The target, a phosphoribosyltransferase domain-containing protein from Pseudoalteromonas: MSLARALTHTLFPCYCPCCHSPVDVQGICAPCLSALPLFAPGQGNLLLRADIQAQFNLPCCDGLIACGWYRGMLKRWLCELKLRQRSHAACLLRQVIAHQWQCYCAEQIIDVDAAILIPLPRHRLITRGFNQVMQTWGRVIETQLTILPVLSKHMTPAQQSLNRRARLKNQAQAFRLEGDLTGRQILLVDDVITTGATINAAAQLCRRAGAAQIWACATCLTPY

The starting nanobody: QVQLVESGGGLVQVGGSLRLSCVVSGSISSLGIMGWYRQAPGKRREMVADINIYGRTDYAGSVKGRFTISRDNAKKTSYLQMNNVKPEDTGVYYCRLWGNKIYWGQGTQVTVSS

A model of the two together, with the target as the first chain:
């Protein structure tokens, strides 16, 4: 029993972290949520847009969904989570993701049966086993999709010769996939897609493992 | 309204060939992933083949090497070429369009006889 939590909630009412207006439940108020740079969920597969095809290279993917553009408050929260591992940023991002995800499901925009999260480089996982994609997308989708722990990141022999500082700057790492994805419709999830190269490399491995459909998914796409 | 109409189904002998077509009609801003599913009596609907916007194809293991999916975007049409058909290929074949959302056709019967 959490009597202390009940007393804390009663004595300390909730406010929107964006506009500071009172809210009934901790989190972003509806007006602030609708002001974020979100894609309309009804657009569905963003790869159908010519501007997206021109900017992002995802040849091993069948589709793309994302919450919005990497700017403003979305960029700020993603930076706070990625660089400082702040739990409140993860909570705010989960609310945005849950809003978009609910729309995708309700409108039958996606048809996936499992998810694979893009892993962090091993050196980041050593600090706490922390994966920001798990703390955002993972927590939202895990009740509806099996998250397959089949993808890992490792250093190539050339990268293994670098010192620790050089390894952190060098993000050209190879993925390894262990498992059989025959016939699976995979949601392949990252926090930000810049060019598509990272997520497409993972998608290529999923395809070789037999995946029938691969949908790239991110919180944000980087504007050019 | 978006409508998918299958054609080309019917009776085919074991080892024979059949070509299914699916025409997308109605107001749709962009085509997406086009595919074919089938449902045998008493079984769940299963994926047979799909083709994405880049032309990449994928097939169920049971039809690899025998079936070929293709698309003609100008005609808003997908095709399923079924070669060397087997009795287990019998069922209702549905086309699917995964555009802004998922659309299904009404289905066309394929019956493989010996």
């Amino acid at each position: 029993m959490s009597l202390a939590r009940a007393l804390t909630h009663t004595l300390f009412p909730c406010y929107c972290p964006c506009c500071h207006s009172p809210v009934d439940v901790q989190g972003i108020c509806a007006p602030c949520l609708s002001a974020l740079p979100l894609f309309a969920p009804g657009q569905g597969n963003l790869l159908l847009r010519a501007d997206i095809q021109a900017q992002f290279n995802l040849p091993c993917c069948d589709g793309l969904i994302a919450c919005g553009w990497y700017r403003g408050m979305l960029k700020r929260w993603l930076c706070e989570l990625k660089l400082r591992q702040r739990s409140h940023a993860a909570c705010l991002l989960r609310q945005v993701i849950a809003h978009q995800w609910q729309c995708y499901c309700a409108e039958q925009i996606i048809d996936v049966d499992a998810a694979i999260l893009i892993p962090l480089p091993r050196h980041r996982l050593i600090t706490r086993g922390f994966n920001q994609v798990m703390q955002t997308w993972g927590r939202v989708i895990e009740t509806q999709l099996t998250i397959l722990p089949v993808l890992s990141k490792h250093m190539t022999p050339a990268q293994q010769s670098l010192n620790r500082r050089a390894r952190l700057k060098n993000q050209a790492q190879a993925f390894r996939l262990e498992g059989d994805l025959t016939g699976r419709q995979i949601l392949l999830v990252d926090d930000v897609i810049t060019t598509g190269a990272t997520i497409n490399a993972a998608a290529q491995l999923c395809r070789r493992a037999g995946a029938a459909q691969i949908w790239a998914c991110a919180t944000c796409l980087t504007p050019y | 309204q978006v409508q998918l109409v299958e054609s080309g189904g019917g009776l085919v002998q074991v080892g024979g060939s059949l070509r299914l077509s699916c025409v997308v009609s109605g107001s749709i801003s962009s085509l997406g992933i086009m595919g074919w599913y089938r449902q045998a009596p008493g079984k769940r609907r299963e994926m047979v083949a799909d083709i994405n916007i880049y032309g990449r194809t994928d097939y169920a293991g049971s039809v690899k090497g025998r079936f070929t999916i293709s698309r003609d975007n100008a005609k808003k049409t997908s095709y399923l070429q079924m070669n060397n058909v087997k009795p287990e290929d019998t069922g209702v074949y549905y086309c699917r369009l995964w555009g802004n959302k998922i659309y299904w056709g009404q289905g066309t019967q394929v019956t493989v006889s010996s």

The site spans the target's helical L47, L48, Q53 and R207, loops at F56 to D62 and Q108 to D111, and strand residues Q213 and W215. The nanobody, numbered sequentially along its chain, meets it with all three CDR loops. Every structure here is a model, and every verdict on binding is a prediction drawn from the modeled interface, with nothing measured.

What happens if CDR3 takes W98N and N100K together? The pair comes out behind the starting design in the prediction. W98 had hydrogen-bonded to the backbone of the target's I109 and rested against I110, D111, Q213 and W215, while N100 only grazed the surface. The variant cannot be placed reliably, and either change could be responsible.

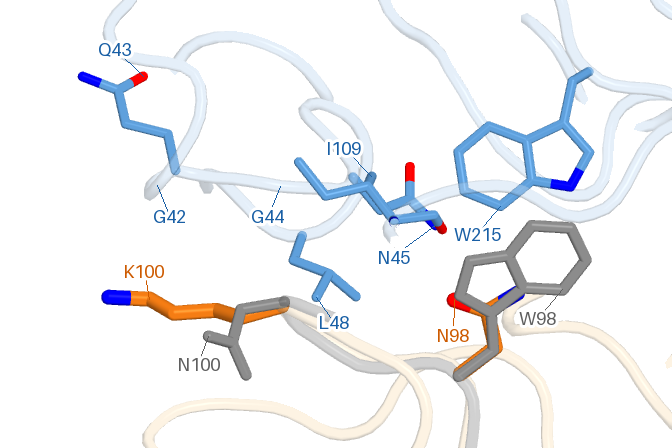
W98N and N100K near the target's L48, I109 and W215, with old side chains gray, new ones orange and target residues blue. In every panel, a dashed line is a polar contact in that particular model; the text follows the consensus of the predictions, so the two can differ.

And W98N by itself? It also underperforms in silico, again without a dependable binding mode. Asparagine is much smaller than tryptophan, so in this setting it probably leaves the surface around the target's I110 and W215 poorly covered.

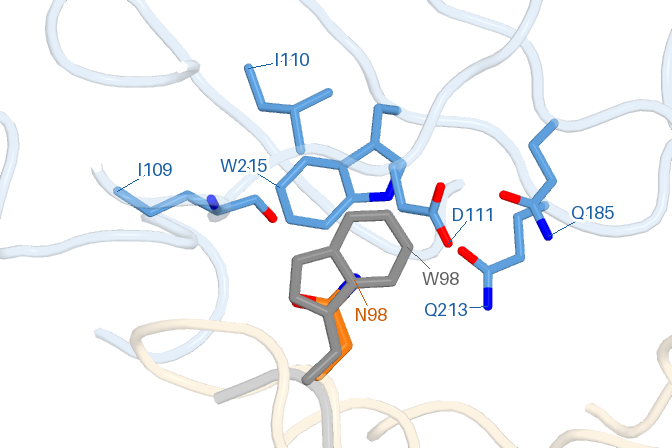
W98N beside the target's I109, I110, Q213 and W215.

How do S30N and I33R fare in CDR1? Together they are predicted to be strongly deleterious. S30 had touched the target's L48, and I33 had sat against D62, Q213 and W215. Arginine might seem a natural partner for D62, but its length could crowd that spot; with both changes present and no trustworthy pose, this remains a guess.

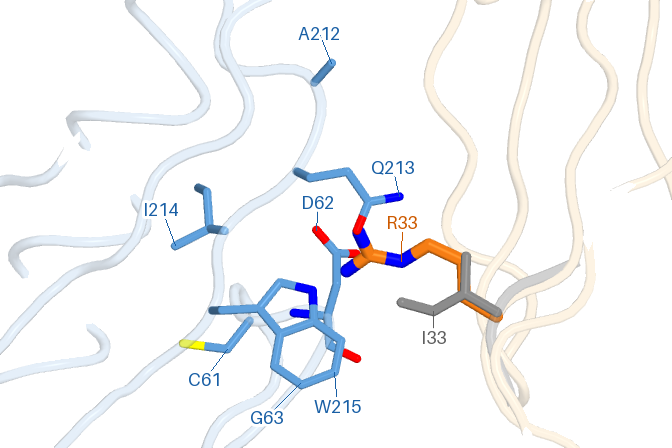
I33R, laid onto the earlier design's pose, near the target's D62, Q213 and W215.

What does I102W do in CDR3? It comes out behind in the prediction. I102 had made a backbone-to-backbone hydrogen bond with the target's Q108 and leaned on D111. The variant finds no convincing position, perhaps because the bulky indole keeps the backbones apart.

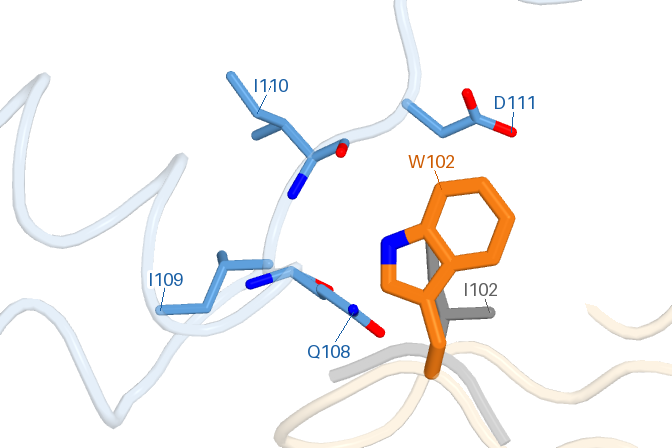
I102W alongside the target's Q108 to D111.

Suppose I33G is combined with W98N? This pair outperforms the start in silico by a wide margin and becomes the current lead. G33 makes no lasting target contact, while N98 hydrogen-bonds to the target's Q213 and lies against W215. The binder's framework M47 now reaches A212, and its N52 trades a hydrogen bond to D62 for one to the P59 backbone. Its R56 and I102 lose their packing against R207 and D111 respectively, and its D50 ends up near the like-charged D62.

Since W98N alone was unfavorable, glycine makes the difference in this background, plausibly by clearing room for the nanobody to settle differently. I33G is never tested alone, so the gain belongs to the pair.

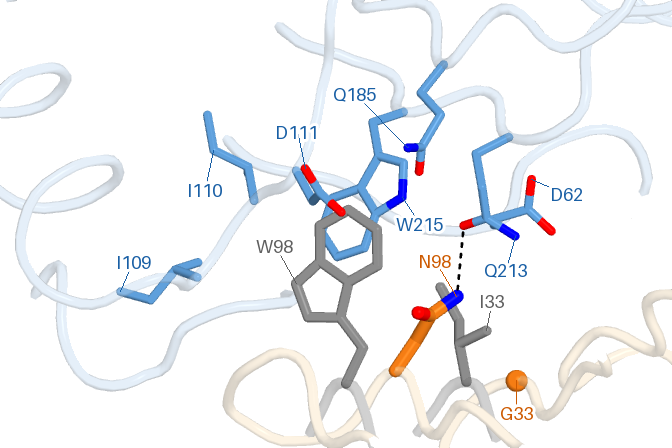
W98N and I33G near the target's D62, Q213 and W215.

With that pair in place, what about N98F? It falls far behind the current lead in the prediction, and its placement is uncertain. Phenylalanine cannot reproduce the asparagine's hydrogen bond to the target's Q213. Tryptophan served here beside I33, so the preference at 98 seems to depend on its surroundings.

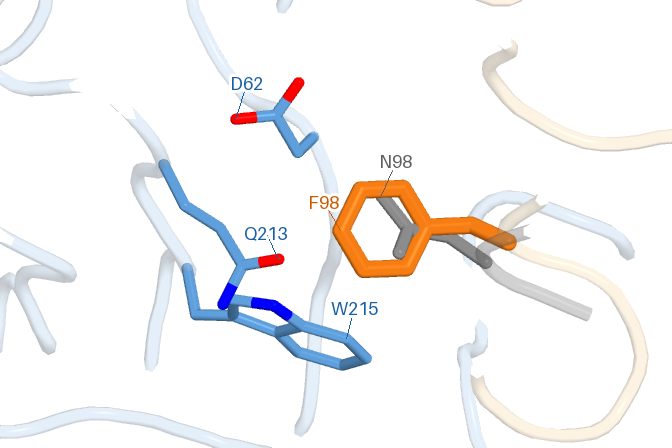
N98F near the target's D62, Q213 and W215.

Where do R56I in CDR2 and N100F in CDR3 take the design? They are predicted to be neutral, and neither is kept. R56 had touched the target's C60 and lain near the similarly positive R207; I56 meets P59 instead. F100 gains a backbone hydrogen bond with the target's N45, where N100 made only glancing contact, but the binder's N52 loses its bond to the C61 backbone. The gains and losses may simply cancel.

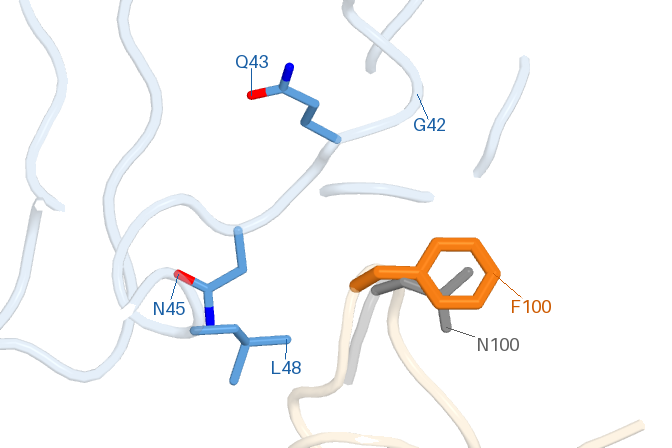
N100F near the target's G42, Q43, N45 and L48.

What follows from D58P in CDR2 with G99N in CDR3? The variant underperforms badly in silico. D58 had formed a salt bridge with the target's R207, while G99 merely brushed N45 and L48. Proline removes the charge and restricts the backbone, and replacing glycine may strain CDR3. With no reliable pose, these possibilities cannot be separated.

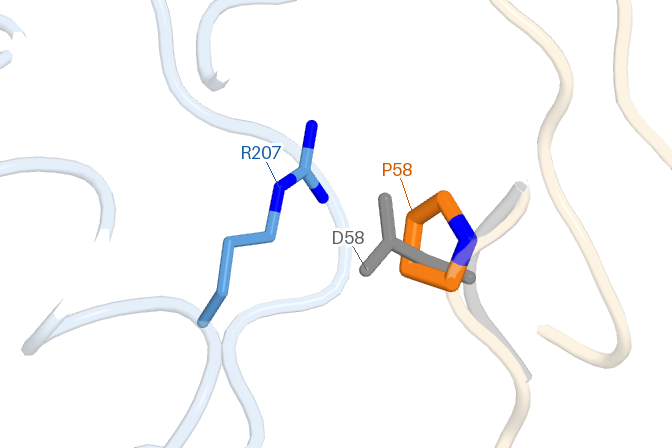
D58P, laid onto the earlier design's pose, beside the target's R207.

What about S30Y in CDR1? It is predicted to be strongly deleterious. Tyrosine touches the target's L48 just as serine did, so the contacts do not explain the drop.

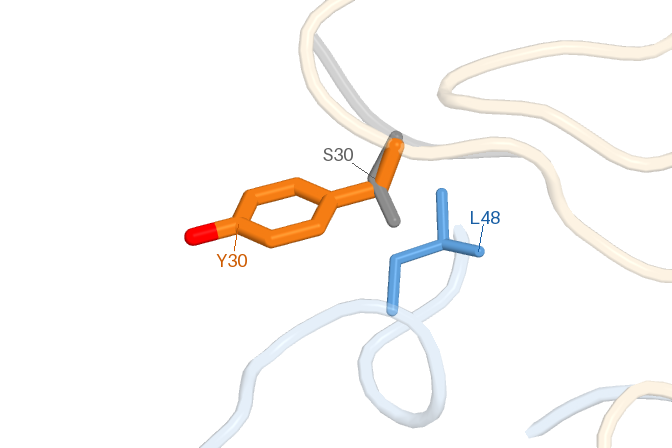
S30Y beside the target's L48.

How does the current lead respond to I102F? The prediction puts this variant far behind. In the lead, I102 keeps its backbone bond to the target's Q108 and nestles against I110 and W215; with phenylalanine, no credible complex emerges. Both aromatics tried here do worse, suggesting a space suited to a compact aliphatic side chain.

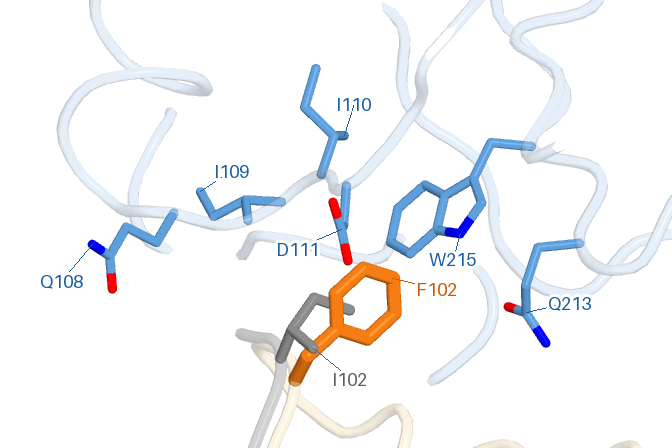
I102F near the target's Q108, I110 and W215.

What is the effect of Y54M in CDR2? It underperforms in silico. Y54 had hydrogen-bonded to the backbone of the target's F56 and L58 and lain against L58 and P59. Methionine retains only the P59 contact, and the binder's neighboring I53 exchanges contact with Q53 for L48. A flexible hydrophobic chain apparently cannot replace a ring bearing a hydroxyl.

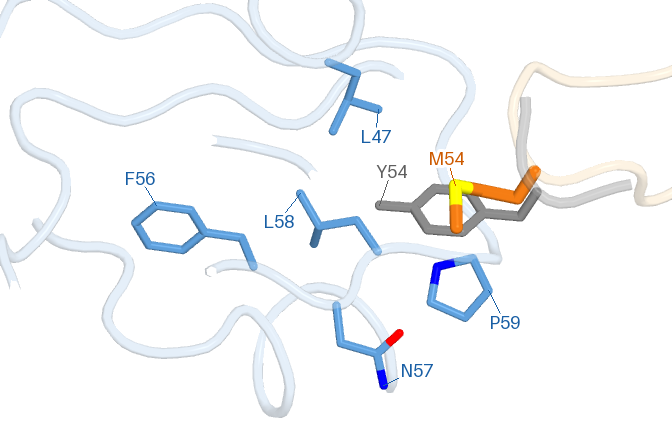
Y54M beside the target's F56, L58 and P59.

One position earlier, what does I53V do? It is predicted to be beneficial and joins the current lead. Valine keeps isoleucine's contacts with the target's L47 and Q53, and the binder's Y54 now reaches Q53 too. Being one carbon shorter may let the loop sit closer while preserving a branched hydrophobic contact.

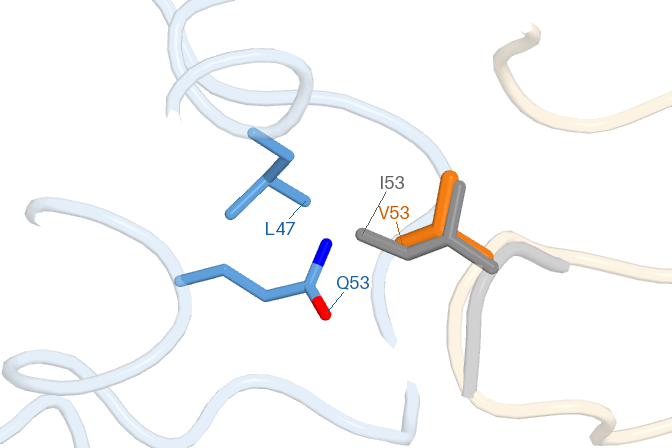
I53V beside the target's L47 and Q53.

And V53A together with N100S? They come out far behind in the prediction. Alanine loses the target's L47 and scarcely reaches Q53, although the binder's Y54 picks up L47. S100 skims less of the target than N100 did. The lost packing at 53 is a likely cause, but this round does not isolate it.

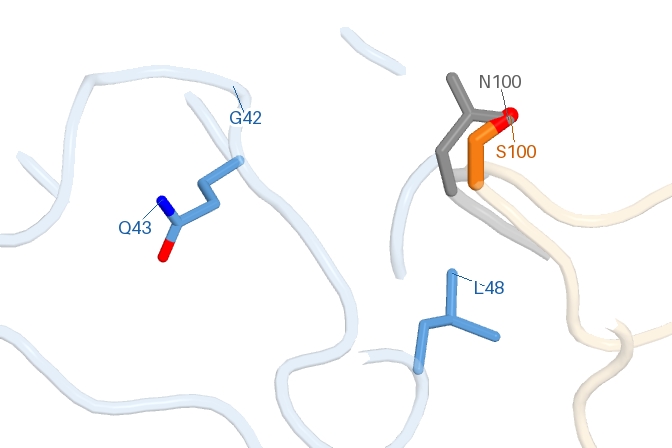
N100S near the target's G42, Q43 and L48.

What does V53G do on its own? It underperforms severely in silico, leaving the binding mode unresolved. Glycine offers no side chain to the target's L47 and Q53 and may loosen the loop. Across isoleucine, valine, alanine and glycine, the results suggest a best size near valine.

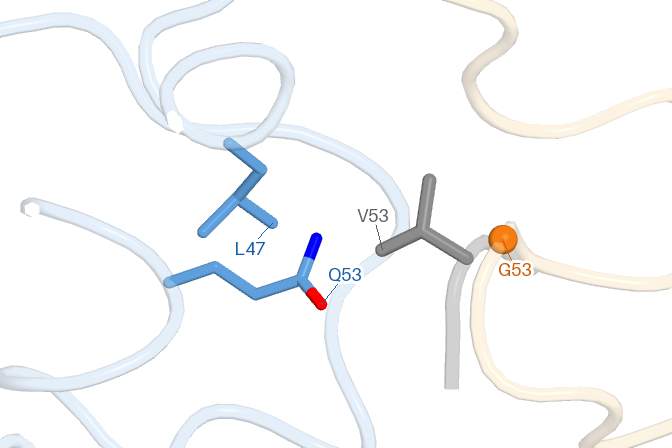
V53G, laid onto the earlier design's pose, near the target's L47 and Q53.

What happens with N52V, also in CDR2? The change is predicted to be strongly deleterious. N52 had hydrogen-bonded to the backbone of the target's P59 and C61. Valine's side chain can make no such bonds, which probably explains why the variant cannot be positioned with confidence.

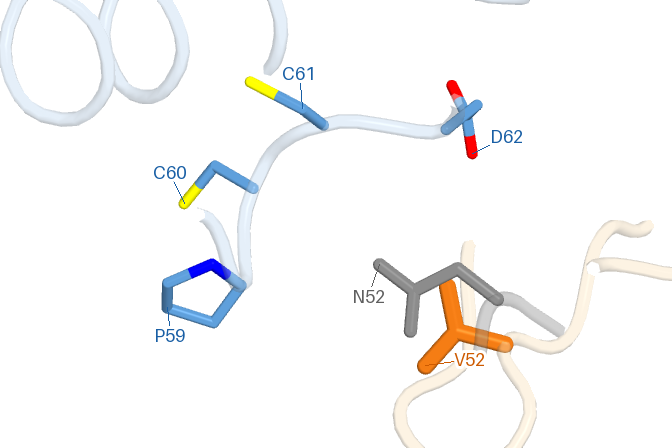
N52V beside the target's P59 to D62.

How does Y54D compare? It lands far behind the current lead in the prediction, with no settled pose. Tyrosine had covered the target's Q53, L58 and P59 while bonding to the F56 and L58 backbone. Aspartate is short and charged, and cannot donate a hydrogen bond to a backbone carbonyl. Together with the methionine result, this suggests that both the ring and its hydroxyl matter.

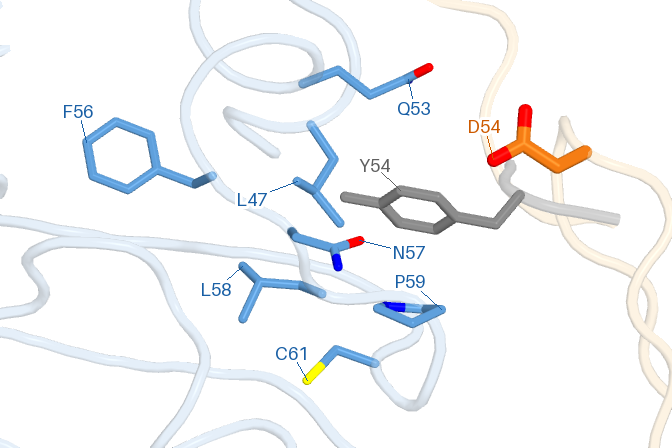
Y54D near the target's Q53, F56, L58 and P59.

The best design overall carries I33G, I53V and W98N. It comes out far ahead of the start in the prediction, with a confidently modeled interface.

Its sequence: QVQLVESGGGLVQVGGSLRLSCVVSGSISSLGGMGWYRQAPGKRREMVADINVYGRTDYAGSVKGRFTISRDNAKKTSYLQMNNVKPEDTGVYYCRLNGNKIYWGQGTQVTVSS

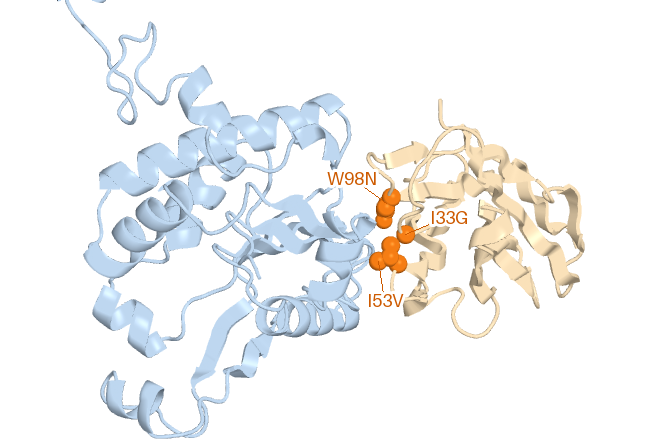
The whole final complex, with the target pale blue, the binder pale orange and the side chains that differ from the start as orange spheres.

What, then, does this target want from a binder? The predictions favor a CDR2 that hydrogen-bonds to the backbone of the target's F56 to C61 loop, through asparagine at binder position 52 and tyrosine at 54, with a small branched valine at 53 against L47 and Q53. Facing the target's Q213 and W215, they favor glycine at 33 paired with a polar asparagine at 98. Isoleucine at 102 suits I110 and W215 while its backbone pairs with Q108. The model also has salt bridges from the binder's D58 to R207 and from its R96 to D111, though neither is tested in isolation.

The predictions argue against aromatics at binder position 102, tyrosine at 30, anything smaller than valine at 53, and giving up the hydrogen bonds at 52 and 54. At 98, they disfavor phenylalanine alongside G33 and asparagine alongside I33, so those two positions are best chosen together.